# Nanobody mutations against a Sphingomonas VOC domain-containing protein

The target is a VOC domain-containing protein from Sphingomonas.

Target sequence: MAVQLSKPQIDVGMIATDIEHALRFYRDLLGFVEVGEVDLPGICHIRRLQCGETIFRIVVPAAVPDQRAHTGAYDAETGLRYLTLTVTNLAEIVASAQAAGYPVPFPPKELRPGVMSAQIADGQGVTVELMQIEPQP

Starting nanobody, numbered sequentially: QVQLQESGGGLVQPGGSLRLSCAASGSISGLDLVGWYRQAPGKQREPVAISITPSVLMYAEPVKGRFTISRDNAQNKVYLQMNSLKPEDTAVYYCWLWNYETNKESWGQGTQVTVSS

Here is the predicted structure of the unmutated complex.
Amino acid sequence: MAVQLSKPQIDVGMIATDIEHALRFYRDLLGFVEVGEVDLPGICHIRRLQCGETIFRIVVPAAVPDQRAHTGAYDAETGLRYLTLTVTNLAEIVASAQAAGYPVPFPPKELRPGVMSAQIADGQGVTVELMQIEPQP
Amino acid sequence: QVQLQESGGGLVQPGGSLRLSCAASGSISGLDLVGWYRQAPGKQREPVAISITPSVLMYAEPVKGRFTISRDNAQNKVYLQMNSLKPEDTAVYYCWLWNYETNKESWGQGTQVTVSS
Repeated sequence: MAVQLSKPQIDVGMIATDIEHALRFYRDLLGFVEVGEVDLPGICHIRRLQCGETIFRIVVPAAVPDQRAHTGAYDAETGLRYLTLTVTNLAEIVASAQAAGYPVPFPPKELRPGVMSAQIADGQGVTVELMQIEPQP
Repeated sequence: QVQLQESGGGLVQPGGSLRLSCAASGSISGLDLVGWYRQAPGKQREPVAISITPSVLMYAEPVKGRFTISRDNAQNKVYLQMNSLKPEDTAVYYCWLWNYETNKESWGQGTQVTVSS
């Protein structure tokens, strides 16, 4: 039996050690909308961001995790390594990420007519693939 | 505003167990944060356990491995299973909810847990 969604989007949870670094990328650069903040001293700090209908939850545990996400290429290890945003301003986002000092592992490239792709990295183990698809006349 | 009511507190010997229950007057969404705080005499109220989602759970270090939070959204209840209780767990325990849509918190009135020989 397959999943029967009551909400048509996947929500995402991210464990981070540096909330300001995560917010600079997801809120300030990518423009995810901050929709909530909860602080539980001794347990965690939680920031909730929204991208479209998706909730992107950043959780900073009080006990710093021993292991950190690998920051190398998205395919250098198994697991969930990247997210995809389909946008209308791909070139502008990449330029802003580059100017802010974030890695650009895959510069803007036309994969096929009307389809642009790029990759930027959040510096915390996540690659963000950007796709821009032009409407066909 | 959701109203919260705790039950299940009491006196227990060290090493014993208690299960706290919290009944909510309204619906608890799977997206709401729910948790438990405690306040020992002369101390600040502190968070003990949080359910970020029904299955994503986090705990304060002193209770990790001994306490388990759970929720039953269909019955609008939140639970705290407390095992291997110690005298330092003595406190008033409060149920807490953070509403997903309004970003407002709600508190219960508290239930006393006393761990003593």

All structures and binding outcomes here are computed, not measured.

## I50V, L57V

The nanobody changes I to V at position 50, against target L40, and L to V at position 57, which has no stable contact. For predicted binding, the pair is beneficial and becomes the baseline. V50 still meets target L40, suggesting that a smaller side chain suffices, while binder I52 leaves target R57.

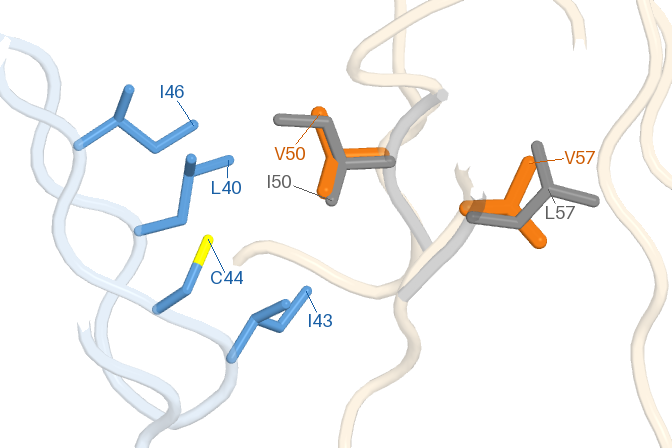
I50V and L57V near target L40, I43, C44 and I46, with old side chains gray, new ones orange and target residues blue. Throughout, dashed lines are the polar contacts of just the one model drawn; some don't hold up in repeat predictions, and the text doesn't count them.

## V50I, V57L, Y100D

Both valines revert, alongside Y to D at position 100, where tyrosine packs against target R48 and hydrogen-bonds to it through the backbone. This produces weaker predicted binding. D100 forms a salt bridge with target R48, but binder W98 loses target G36. The reversions may share the blame.

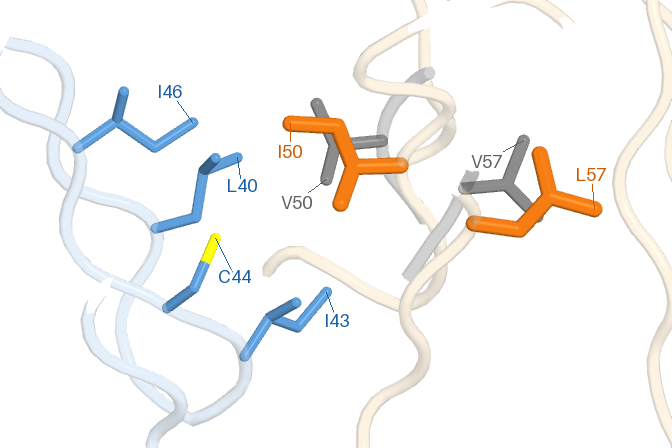
V50I and V57L near target L40, I43, C44 and I46.

## I52L, N103Q

I to L at position 52 alters a contact with target I46 and V59; N to Q at position 103, a hydrogen bond to the target's V35 backbone. The modelled result is a loss relative to the baseline. Both contacts survive, but the backbone bond to target R48 passes from binder Y100 to L31, possibly reflecting an unfavorable loop shift.

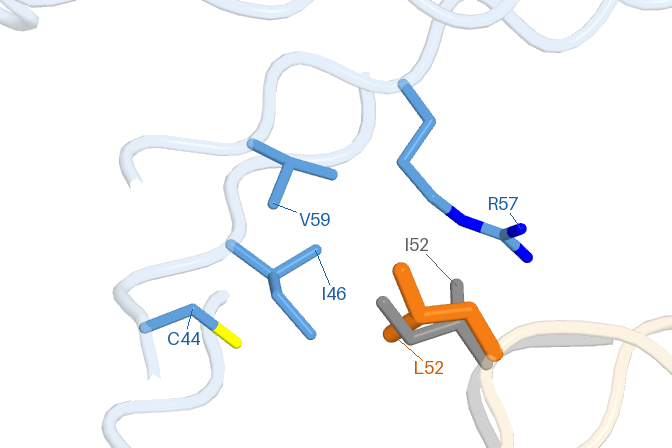
I52L near target C44, I46, R57 and V59.

## L33P, I52L, Y100H

This variant combines L to P at position 33, I to L at 52 and Y to H at 100. Together, the old residues touch target V38, I46, R48 and V59. For predicted binding, the combination is very harmful. No reliable complex emerges; proline may distort the backbone while removing leucine's packing.

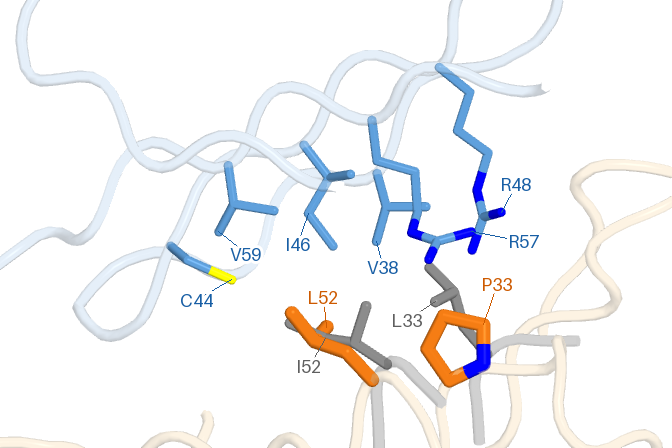
I52L and L33P near target V38, I46, R48 and V59.

## L31W, T53N

L to W at position 31 and T to N at 53 replace residues that graze target D11 and R57, respectively. Predicted binding weakens. W31 rests against target D11, and the W31 and I52 backbones bond to target R57. However, N53 holds no contact and I52 loses target V59, which may offset those additions.

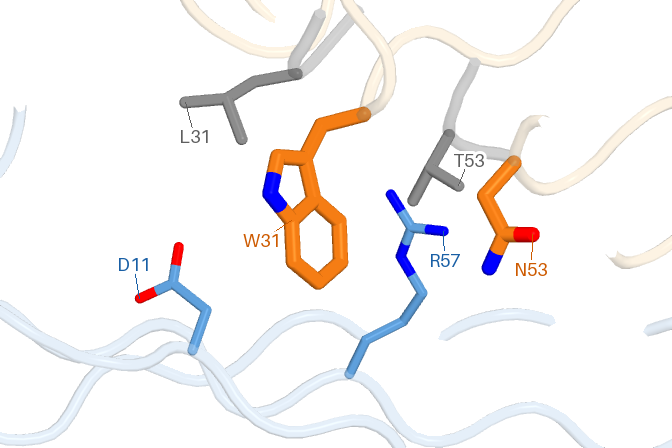
L31W and T53N near target D11 and R57.

## Y100Q, N103Q

Y to Q at position 100 and N to Q at 103 change the CDR3 residues bonded to target R48 and V35. The computed result is a gain over the baseline, and both are kept.

Both glutamines hydrogen-bond to the target's V35 backbone, while target R48 bonds to Q100 and the binder's L31 and I52 backbones. A flexible amide that both donates and accepts hydrogen bonds plausibly suits this polar patch better than a ring.

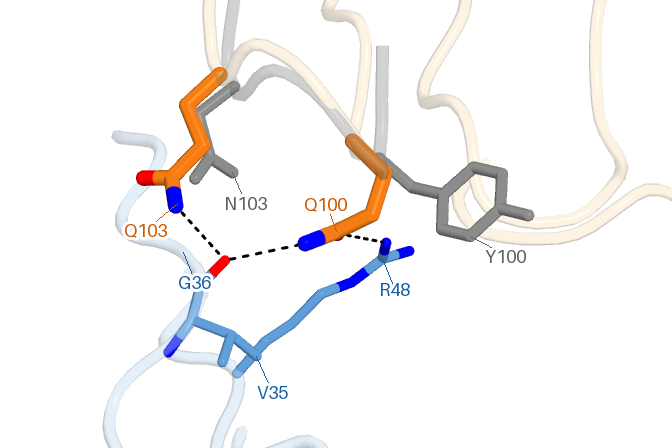
Y100Q and N103Q near target V35, G36 and R48.

## G30H, Q100D, Q103N

G to H at position 30, which has no lasting contact, joins Q to D at 100 and Q to N at 103, the partners of target V35 and R48. The set harms predicted binding. H30 stays free, N103 keeps the V35 bond and D100 pairs with R48. That salt bridge apparently cannot replace the lost backbone bonds from binder L31 and I52, or L33's packing against target I46.

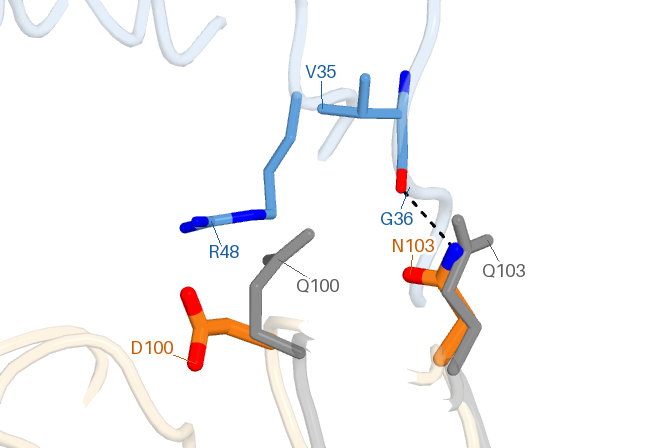
Q103N and Q100D near target V35, G36 and R48.

## L31S, L33D, Y59M

The mutations are L to S at position 31, L to D at 33 and Y to M at 59. L31's backbone bonds to target R48, L33 lies against target V38, I46 and R48, and Y59 brushes target I43. They produce weaker predicted binding. S31 and M59 only skim the target, and D33 forms a salt bridge with its R48, probably a poor exchange for hydrophobic packing.

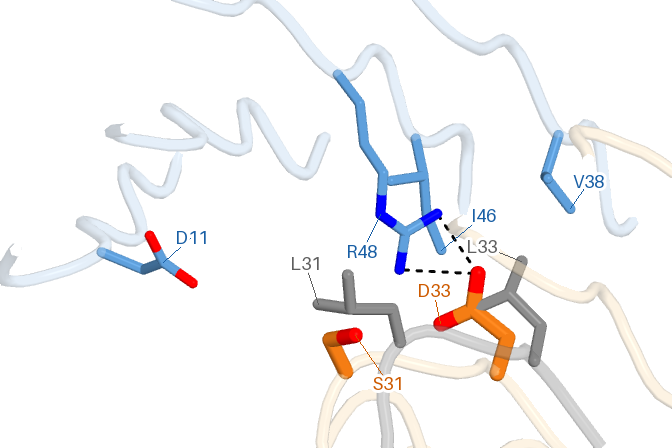
L33D and L31S near target D11, V38, I46 and R48.

## V50L, I52V, Y59T

V to L at position 50, I to V at 52 and Y to T at 59 alter contacts with target L40, I46, R48, V59 and, marginally, I43. The predicted result is a large loss. With no dependable model of the complex, contacts cannot explain it, though side-chain shape may matter.

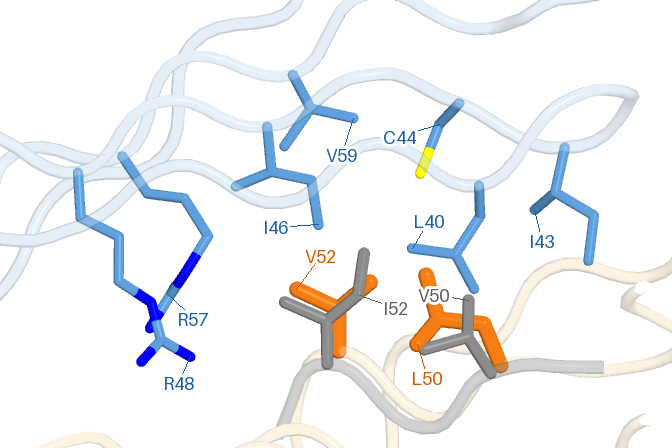
I52V and V50L near target L40, I43, I46 and V59.

## V34A, I52L

V to A at position 34, which lacks a stable contact, accompanies I to L at 52, which touches target I46, R48 and V59. For predicted binding, this is harmful. L52 retains only V59. Bonds from binder L31 to target R48 and binder Q100 to target V35 also disappear, suggesting a loosened polar network.

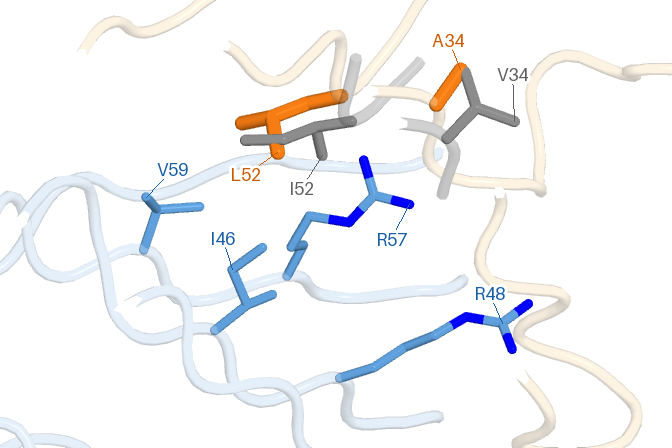
I52L and V34A near target I46, R48, R57 and V59.

## I52L, K104E

I to L at position 52, with the same starting contacts, now comes with K to E at 104, which has none. The pair yields weaker modelled binding. L52 keeps its packing but not the bond to target R48. Binder L33 loses target I46 and Q100 loses target V35, which may contribute.

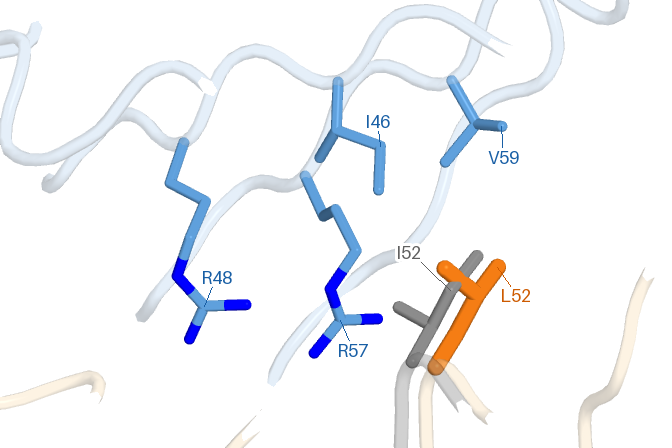
I52L near target I46, R48, R57 and V59.

## I52L, P54A, N99S

Here I to L at position 52 joins P to A at 54 and N to S at 99, two sites without persistent contacts. The predicted result is a gain, and all three enter the baseline.

L52 packs against target I46 and V59 without the R48 bond, and other contacts hold. A54 and S99 remain unengaged, so contacts do not explain the gain. They may help the loops accommodate leucine.

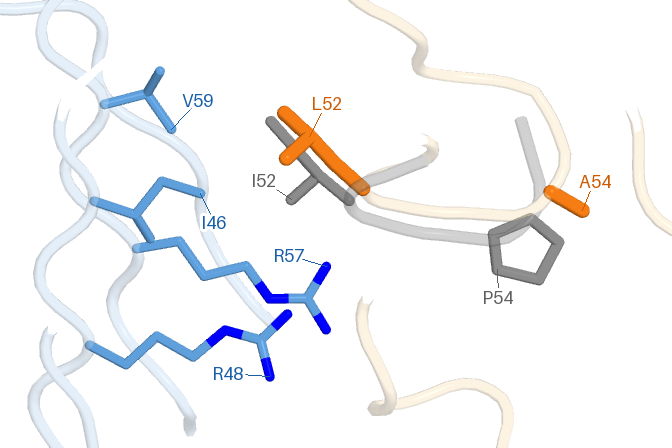
I52L and P54A near target I46, R48, R57 and V59.

## L52W, Q100R

L to W at position 52 enlarges the residue against target I46 and V59, and Q to R at 100 replaces the amide bonded to target V35 and R48. For predicted binding, this is severely harmful. The nanobody cannot be placed reliably. Tryptophan may be too bulky, and arginine may repel target R48.

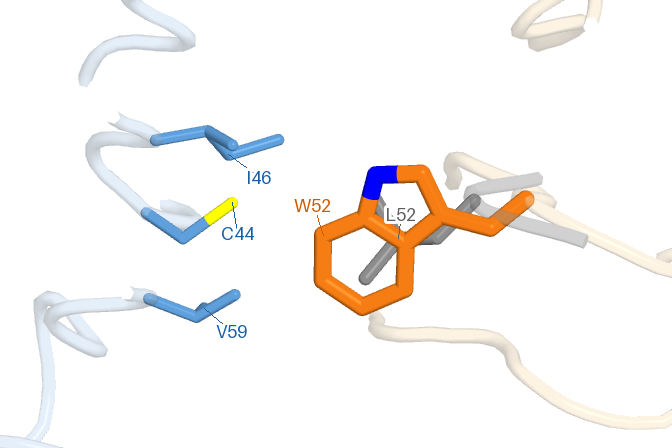
L52W near target C44, I46 and V59.

## L52Y, M58Y

L to Y at position 52 and M to Y at 58 replace side chains covering target I46 and V59, and C44 and P61, respectively. This produces far weaker predicted binding. No convincing complex forms, perhaps because rigid rings fit poorly where flexible chains sat.

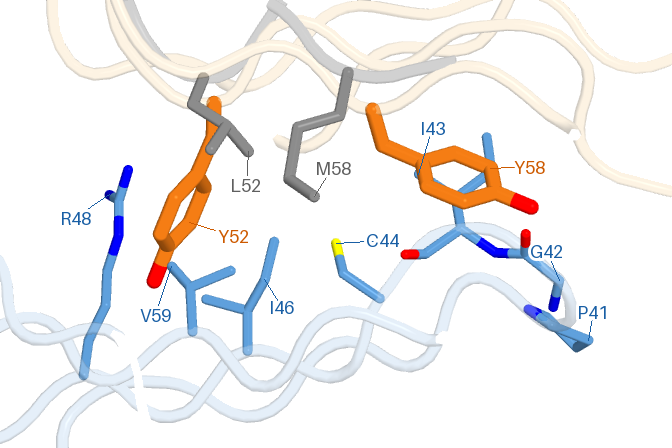
L52Y and M58Y laid onto the baseline's pose, near target I43, C44, I46 and V59.

## L31F, L33R, L52F

The variant carries L to F at positions 31 and 52, and L to R at 33. These leucines contact target V38, I46, R48 and V59. The computed result is a large loss. The binding geometry is uncertain; a positive charge near target R48 and aromatic crowding are both possible causes.

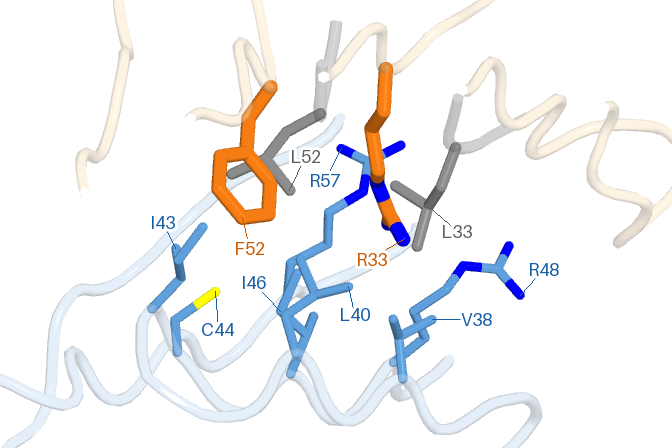
L52F and L33R near target V38, I46, R48 and R57.

## S29K, V34A, V56M

S to K at position 29, V to A at 34 and V to M at 56 all affect residues without stable target contacts. For predicted binding, they are beneficial and are carried forward. None engages the target, but binder L31 gains packing against target R57, so the effect is probably indirect.

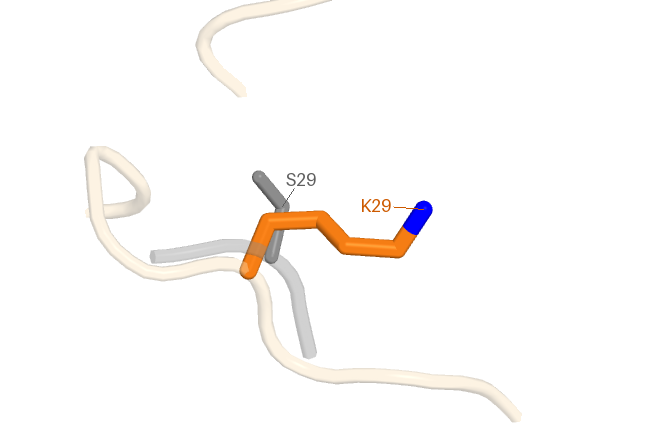
S29K, with no target residue close enough to draw.

## L52I, Q100Y, Q103N

L to I at position 52, Q to Y at 100 and Q to N at 103 restore starting residues at sites touching target I46, R48 and V35. This produces much weaker predicted binding. I52 and Y100 now contact target R57, and Y100 only packs against R48. N103 keeps its bond to target V35 but not the packing. Losing Q100's bonds and position 52's contact with target I46 likely contributes.

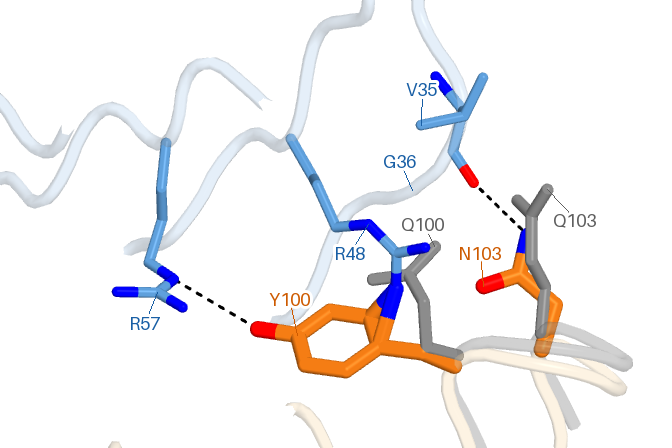
Q100Y and Q103N near target V35, G36, R48 and R57.

## The resulting design

The best design is the S29K, V34A, V56M variant, which also carries I50V, I52L, P54A, L57V, N99S, Y100Q and N103Q. It is predicted to bind far better than the starting nanobody, with a confidently modelled interface.

Final sequence: QVQLQESGGGLVQPGGSLRLSCAASGSIKGLDLAGWYRQAPGKQREPVAVSLTASMVMYAEPVKGRFTISRDNAQNKVYLQMNSLKPEDTAVYYCWLWSQETQKESWGQGTQVTVSS

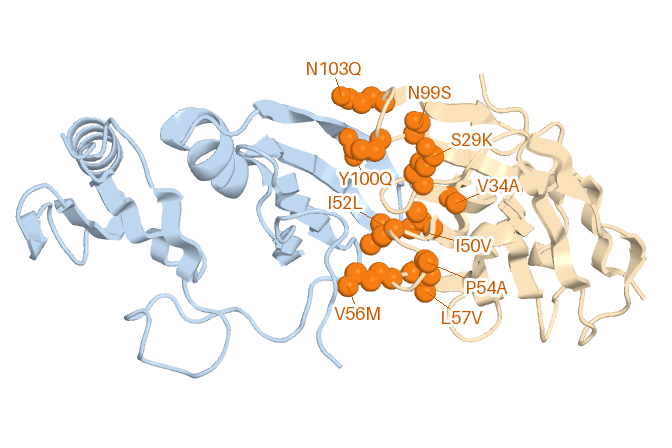
The final complex, with the target pale blue, the binder pale orange and mutated side chains as orange spheres.

## What the target wants

The predictions favor hydrophobic coverage of the target's strands. Binder L33, W96 and W98 cover target V38; Y37, P47, V50 and W96 surround target L40; L33 and L52 meet target I46; and M58 lies against target C44 and P61. Binder L31 packs against target I55 and R57 while its backbone bonds to R48. Beside this surface, the predictions favor glutamines at 100 and 103, which together hydrogen-bond to target R48 and the V35 backbone.

Context matters, since binder L52, A34 and Q103 each appear in both gains and losses. The predictions disfavor variants with aromatics at 31, 52 or 58, proline at 33, or charges at 33 or 100, even when a salt bridge to target R48 forms. Because mutations come in groups, these preferences remain inferences.